A nanobody against NEQ009, change by change

The target is the protein NEQ009, or possibly one domain of it. The nanobody sits against a set of strands and an adjoining loop, where a patch of leucine and isoleucine side chains is bordered by charged and polar ones.

Target sequence: MKEIEQVIEEFNRLHKANCKLLEIKDDTIIVLFSGHICFTCGTYDYFEDLAVLLSEKLNKQYGVEKYEQLNGDYIVYYKPKEKIKQTKRDIKVIFFQI

Starting nanobody: QVQLVESGGGLVQAGGSLKVSCAASGRTSDLSIMAWFRQAPGKEREFVSGIIFSSLIHYADSVKGRFTISRDNTKNTVSLQMDSLKPEDTAVYYCAAAPEFSQYYYDPDAYDYWGQGTQVTVSS

Predicted starting complex, target first:
């Protein structure tokens, strides 16, 4: 818990963000993303950047399981990679961005 | 299994205030969202306010600034303070809850548990 909050605080300092730990439920770390990083082409890269920081701090590979929008914010769910079902990227969405 | 029981409804004059409460029992520690809905006669159930992960609060536009939702985790109670009440706020108020959050939190279908409702009547 404290280590996860420290990672999120480091992320916030690095990106001038205001992310917040919402809950840790089983193996899932649930994070609120809010502010300017939610309104850029790179929003999803920010989700992955936090996964990298979590993985380094916790010495275990974490990935983004899913995310949900909430009135301009995002709720992002992080799980150990071995527990994320292998649906390789959701390429359909990326391919249809024209 | 979660049971929700509403209380605090009643009759109040326009411009008055009323507080409704929802007591939750059972496996309440897994709930990610608790919300208030209301249903006026002849209308569909509509979202009023919700609290997500005990900290993220949302209000329907029609009640913003007049209603305040709060949660007391020590008593597993969610309350809705309703100020500046209007006749159009007259409805049965329902407490609802779910173990998982959905971005469609305004939709009654996103919720697994429901109370019986409490009547709020605002007279002119």

Every structure and outcome here comes from a computed prediction of how the chains fit, and none is measured. Numbering is sequential along each chain and follows no antibody scheme.

At the start, the binder's CDR2 lays Phe53 and Leu56 across target Leu22, Ile30, Leu32 and Ile75. Binder Ile52, His58, Phe101 and Tyr105 gather around target Leu70, while Asp30 and Ser32 of CDR1 hydrogen-bond to target Lys25.

1. The p.Phe53His + p.Ser54Lys + p.Pro99Leu variant is compared with the starting design, and its predicted binding is better. In CDR2, His53 keeps the phenylalanine's packing against target Leu22, Ile30 and Ile75 and adds hydrogen bonds to target Glu23 and Tyr77. Binder Lys54 forms a salt bridge with that glutamate, where serine had no lasting contact. In CDR3, Leu99 gives up the proline's backbone hydrogen bond to target Lys25. The new polar pairings are the likely benefit, though the changes are not separated here. All three carry forward.

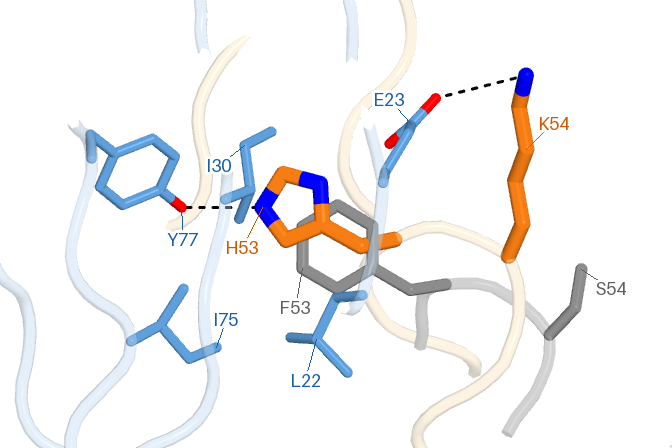
The changes p.Phe53His and p.Ser54Lys beside target Leu22, Glu23, Ile30, Ile75 and Tyr77, with old side chains gray, new ones orange and target residues blue. Only one of the repeated predictions is pictured each time, with dashes for its possible hydrogen bonds; a bond that most other predictions lack is treated as absent in the text.

2. Once p.Leu31Tyr + p.Ser32Asp + p.Phe101Met is made, the binder is expected to grip far more loosely than the best design so far. Beforehand, Leu31 and Ser32 of CDR1 only graze target Lys25, and Phe101 of CDR3 rests against target Glu68, Leu70 and Ile75. The variant cannot be placed reliably on the target, so there are no new contacts to read and no single change to blame.

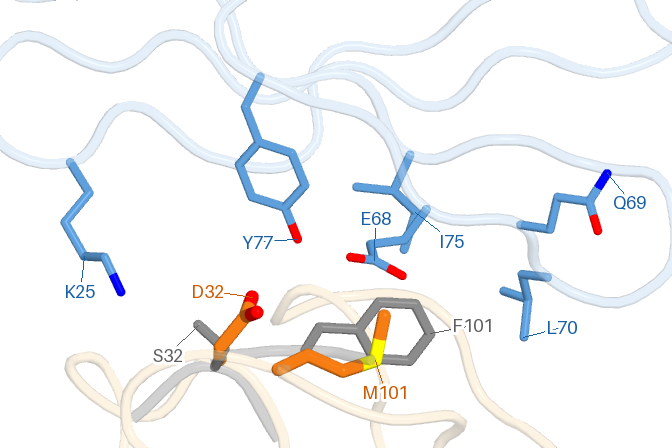
The changes p.Phe101Met and p.Ser32Asp, laid onto the earlier design's pose, with target Lys25, Glu68, Leu70 and Ile75.

3. With p.Tyr105Met, the prediction is that the nanobody may well bind just as before. The CDR3 tyrosine lies against target Leu70 and hydrogen-bonds to target Asn71, whereas methionine only brushes the leucine. Binder Ile52 also leaves target Leu70, and binder His53 leaves target Ile75. These contacts appear dispensable in this setting, but nothing is gained and tyrosine stays.

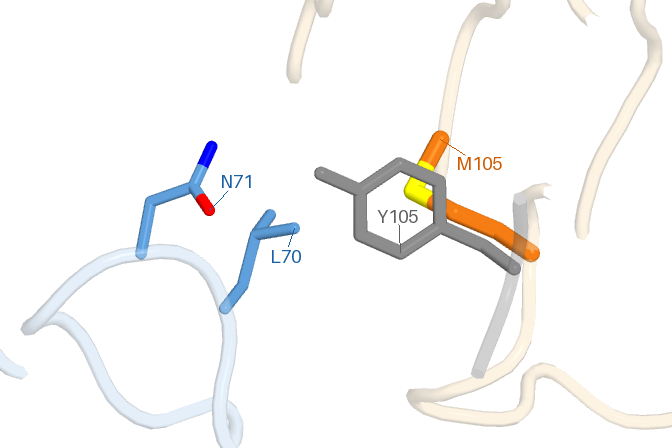
The change p.Tyr105Met beside target Leu70 and Asn71.

4. The change p.His58Val is a predicted gain for binding. The CDR2 histidine packs against target Leu70 and hydrogen-bonds to target Asn71, and the smaller valine scarcely reaches either. Binder Lys54 also loses its packing against target Glu23. The contacts do not explain the gain; perhaps a β-branched residue suits the binder's own backbone here. Val58 is kept.

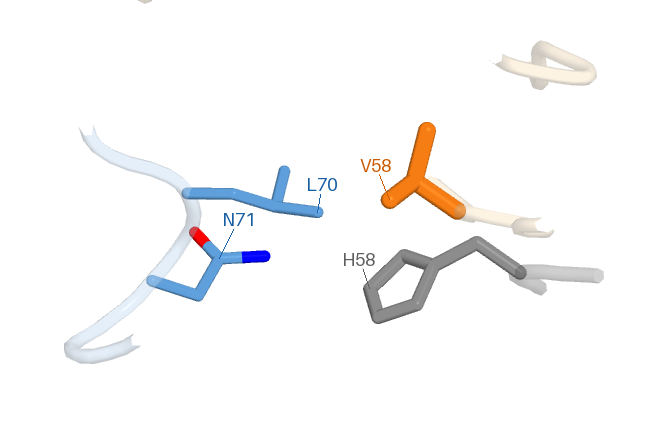
The change p.His58Val beside target Leu70 and Asn71.

5. Set against the best design so far, the p.Ser29Glu variant has equivalent computed binding. An acid in CDR1 could in principle pair with target Lys25, but glutamate, like serine, makes only glancing contact with it. Serine stays.

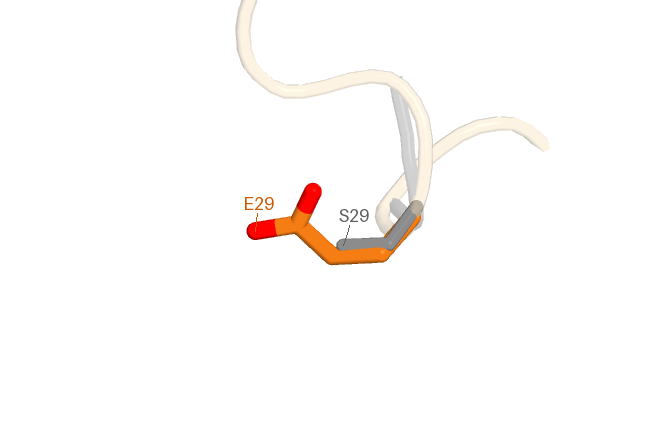
The change p.Ser29Glu, with no target residue close enough to draw.

6. Once p.Ser29Tyr + p.Ser32Asp + p.Ile52Leu is made, the modelled grip is much looser. Before the changes, binder Ser29 skims target Lys25, binder Ser32 hydrogen-bonds to it, and Ile52 of CDR2 leans on target Leu70. Afterwards no dependable arrangement of the complex emerges. The aspartate is shared with round 2, which makes it a suspect despite the nearby lysine, but neither round isolates it.

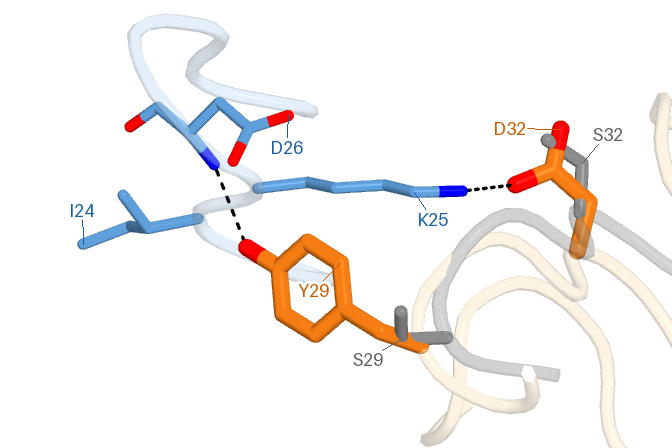
The changes p.Ser29Tyr and p.Ser32Asp with target Ile24, Lys25 and Asp26.

7. With p.Tyr105Arg, the nanobody is predicted to bind far less avidly. Arginine keeps both the tyrosine's packing against target Leu70 and a hydrogen bond to target Asn71, so the contacts offer no explanation. Since uncharged methionine is tolerated in round 3, one reading is that a positive charge sits poorly against this leucine.

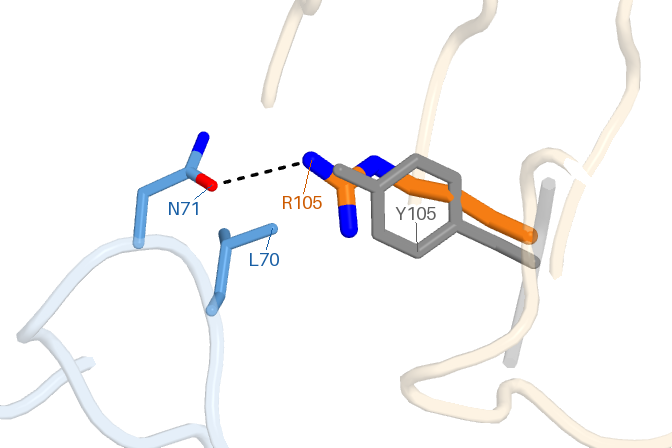
The change p.Tyr105Arg beside target Leu70 and Asn71.

8. The combination p.Ser55Arg + p.Leu99Ile + p.Tyr105Phe is a computed loss for binding. In CDR2, Arg55 packs against target Leu22, which serine hardly reached, and hydrogen-bonds to the backbone of target Leu21, while binder Lys54 regains its packing against target Glu23. Binder Ile99 is as marginal to target Lys25 as the leucine was. Binder Phe105 still covers target Leu70 but lacks the hydroxyl for target Asn71. CDR3 also loses a salt bridge from its Glu100 to target Lys66 and a backbone hydrogen bond from its Gln103 to target Glu68. The losses along CDR3 may together outweigh what CDR2 adds.

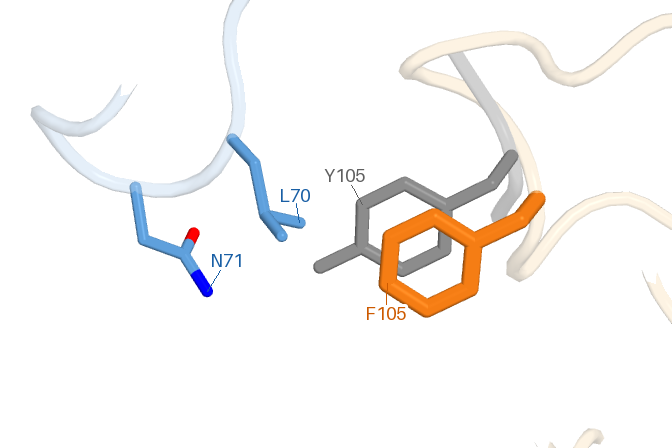
The change p.Tyr105Phe beside target Leu70 and Asn71.

9. The p.Asp30Trp variant is weighed against the best design so far, and its predicted binding is equivalent. This CDR1 residue holds target Lys25 through its backbone, which tryptophan can do too. The ring adds packing against target Asp26 to no evident benefit, so aspartate stays.

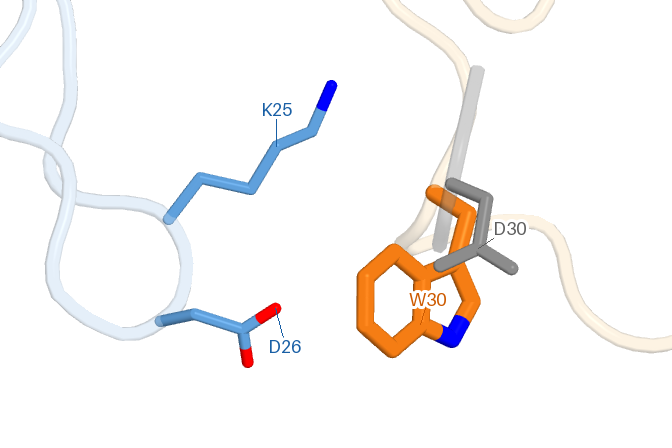
The change p.Asp30Trp beside target Lys25 and Asp26.

10. Once p.Asp30Pro + p.Ile52Ser + p.Phe101Asp is made, the binder is expected to hold the target far more loosely, and its position becomes too uncertain to assign contacts. The original residues supply, in order, the backbone bond to target Lys25, packing against target Leu70, and packing against target Glu68 and Ile75. Trading an aromatic ring for an acid beside a glutamate and an isoleucine looks costly, though proline could also distort CDR1 and serine removes hydrophobic bulk.

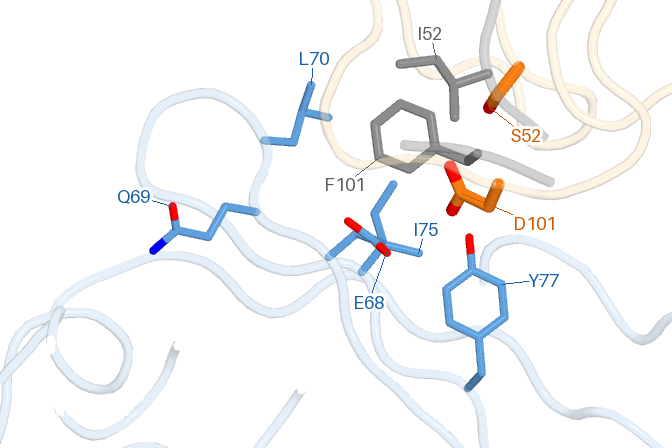
The changes p.Phe101Asp and p.Ile52Ser, laid onto the earlier design's pose, with target Glu68, Leu70, Ile75 and Tyr77.

11. With p.Ser29Ala, modelled binding is much as before. Alanine grazes target Lys25 as serine does, suggesting that the hydroxyl contributes little. Binder Lys54 resumes packing against target Glu23 without apparent benefit, and the change is not kept.

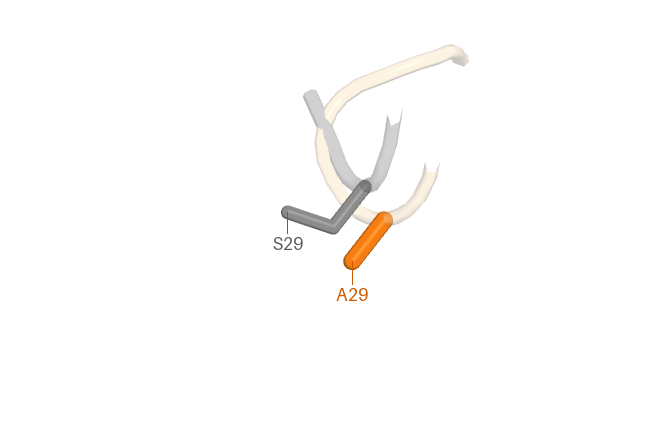
The change p.Ser29Ala, with no target residue near enough to show.

12. The change p.Leu31Ile is a gain for predicted binding. Either CDR1 side chain only brushes target Lys25, and the differences appear elsewhere. Binder Ser55 gains a hydrogen bond to the backbone of target Leu22, and binder Lys54 packs against target Glu23. Meanwhile binder Ile52 and Leu56 lose their packing against target Leu70 and Ile75 respectively, and the salt bridge from binder Glu100 to target Lys66 goes. The effect is probably indirect, through a shift in how the loops settle. Ile31 carries forward.

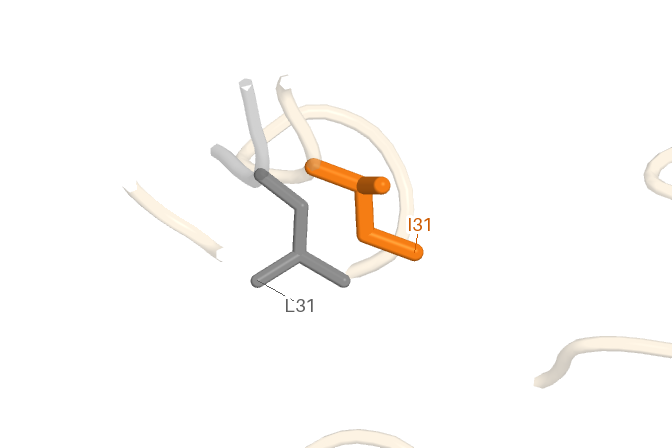
The change p.Leu31Ile, with no target residue close enough to draw.

13. The p.Ser29Glu variant, now made alongside binder Ile31, again has equivalent computed binding. Either side chain remains at the fringe of target Lys25. The backbone bond from binder Asp30 to that lysine disappears at no clear cost. Serine stays.

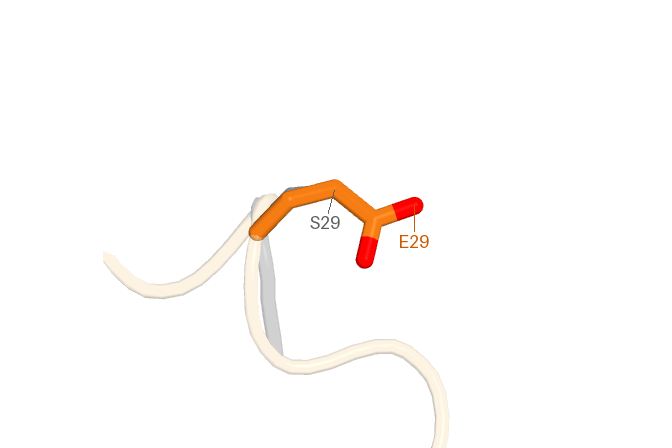
The change p.Ser29Glu, with no target residue near enough to appear.

14. Once p.Phe101Trp is made, the predicted grip is far looser than that of the best design so far. Tryptophan keeps the packing against target Glu68, Leu70 and Ile75 and even adds a hydrogen bond to target Tyr77, but binder His53 loses contact with target Ile75. That contact also goes harmlessly in round 3, so it is an incomplete explanation. The larger ring may crowd the place where CDR2 and CDR3 meet.

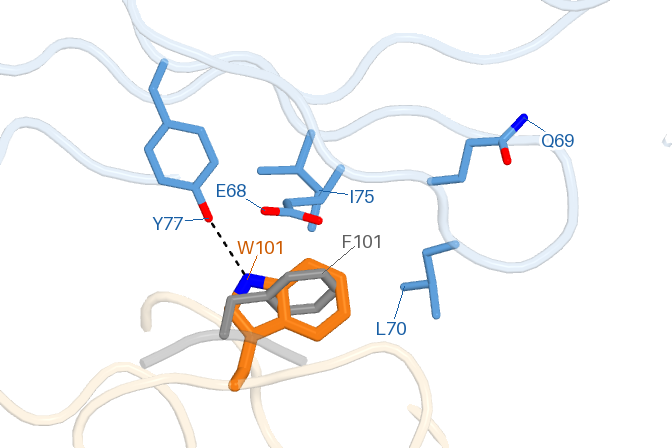
The change p.Phe101Trp among target Glu68, Leu70, Ile75 and Tyr77.

15. With p.Asp30Tyr + p.Ile31Trp + p.Leu56Tyr, the nanobody is expected to bind less avidly. Binder Tyr30 retains the backbone bond to target Lys25, and binder Trp31 touches that lysine as lightly as isoleucine did. In CDR2, Tyr56 keeps the leucine's contacts with target Leu22 and Leu32, reaches target Leu70 and hydrogen-bonds to target Asp73. These contacts do not account for the loss, though the added bulk may be hard for the loops to accommodate.

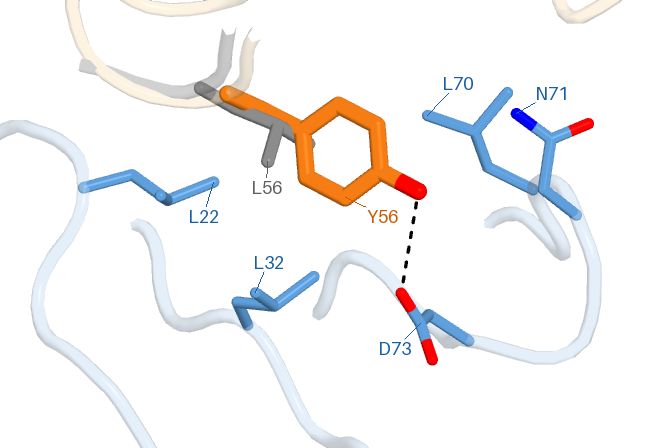
The change p.Leu56Tyr among target Leu22, Leu32, Leu70 and Asp73.

16. The change p.Ser32His is a large predicted loss for binding. Both side chains make only slight contact with target Lys25. Binder Asp30 loses its backbone bond to that lysine, but round 13 tolerates this. Together with the two aspartate variants, the result suggests that binder position 32 needs a small, neutral residue, perhaps to preserve the shape of CDR1.

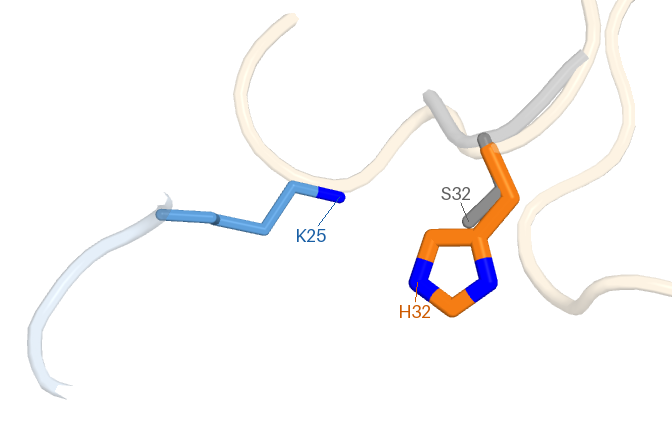
The change p.Ser32His beside target Lys25.

17. The p.Ile31Leu + p.His53Phe + p.Ser55Ala variant is compared with the best design so far, and its computed binding is far worse. Binder Phe53 covers the same hydrophobic patch as histidine but cannot hydrogen-bond to target Glu23 or Tyr77. Binder Ala55 loses the serine's packing and hydrogen bond at target Leu22, binder Leu31 drifts from target Lys25, and binder Lys54 stops packing against target Glu23. This fits a role for the polar contacts of CDR2, although the helpful change of round 12 is undone at the same time.

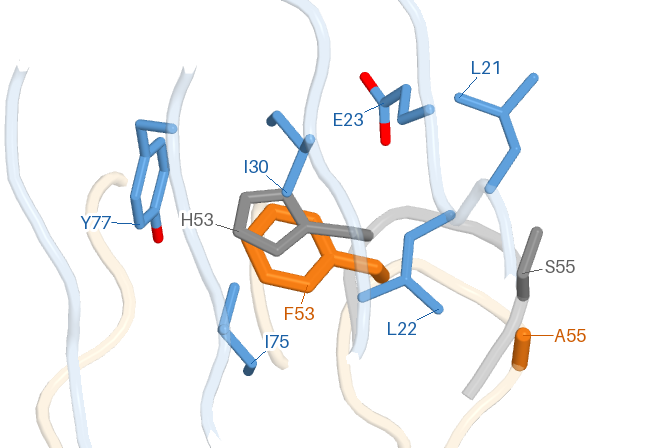
The changes p.His53Phe and p.Ser55Ala with target Leu22, Glu23, Ile30, Ile75 and Tyr77.

The best design overall comes from round 12 and carries p.Leu31Ile + p.Phe53His + p.Ser54Lys + p.His58Val + p.Pro99Leu. Its predicted binding is far better than that of the starting design, with moderate confidence in the modelled interface.

Final nanobody: QVQLVESGGGLVQAGGSLKVSCAASGRTSDISIMAWFRQAPGKEREFVSGIIHKSLIVYADSVKGRFTISRDNTKNTVSLQMDSLKPEDTAVYYCAAALEFSQYYYDPDAYDYWGQGTQVTVSS

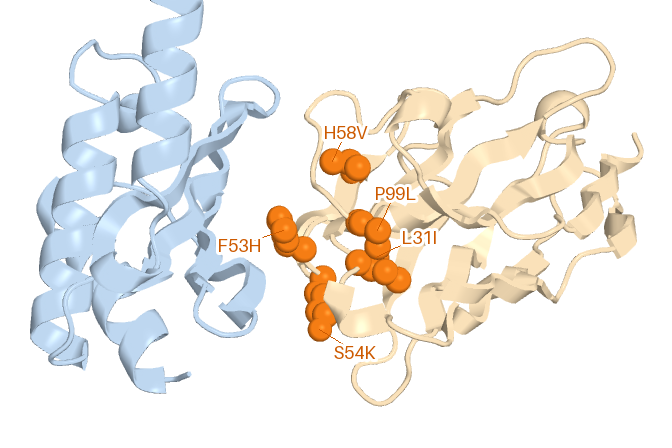
The whole final complex, with the target pale blue, the binder pale orange and the side chains that differ from the start as orange spheres.

The predictions favor a binder that covers the target's hydrophobic patch while pairing with its polar rim. In CDR2, that means a ring able to hydrogen-bond at position 53, histidine, for target Glu23 and Tyr77, and a positive lysine at 54 for the same glutamate. Binder Ser55 offers a hydroxyl to the backbone of target Leu22, and binder Leu56 covers target Leu22 and Leu32. The evidence supports these four as a group, since none is changed alone. In CDR3, the predictions favor phenylalanine at 101 against target Glu68, Leu70 and Ile75, and an uncharged tyrosine or methionine at 105 near target Leu70.

At the margins, the β-branched binder residues Ile31 and Val58 each improve predicted binding while hardly touching the target. Binder position 29 accepts alanine or glutamate, and position 30, which meets target Lys25 through its backbone, accepts tryptophan. The clearest things to avoid in the binder are tryptophan at 101, arginine at 105 and histidine at 32, with aspartate at 32 also suspect. Extra contacts alone are a poor guide here, because several larger side chains add them while predicted binding stays level or falls.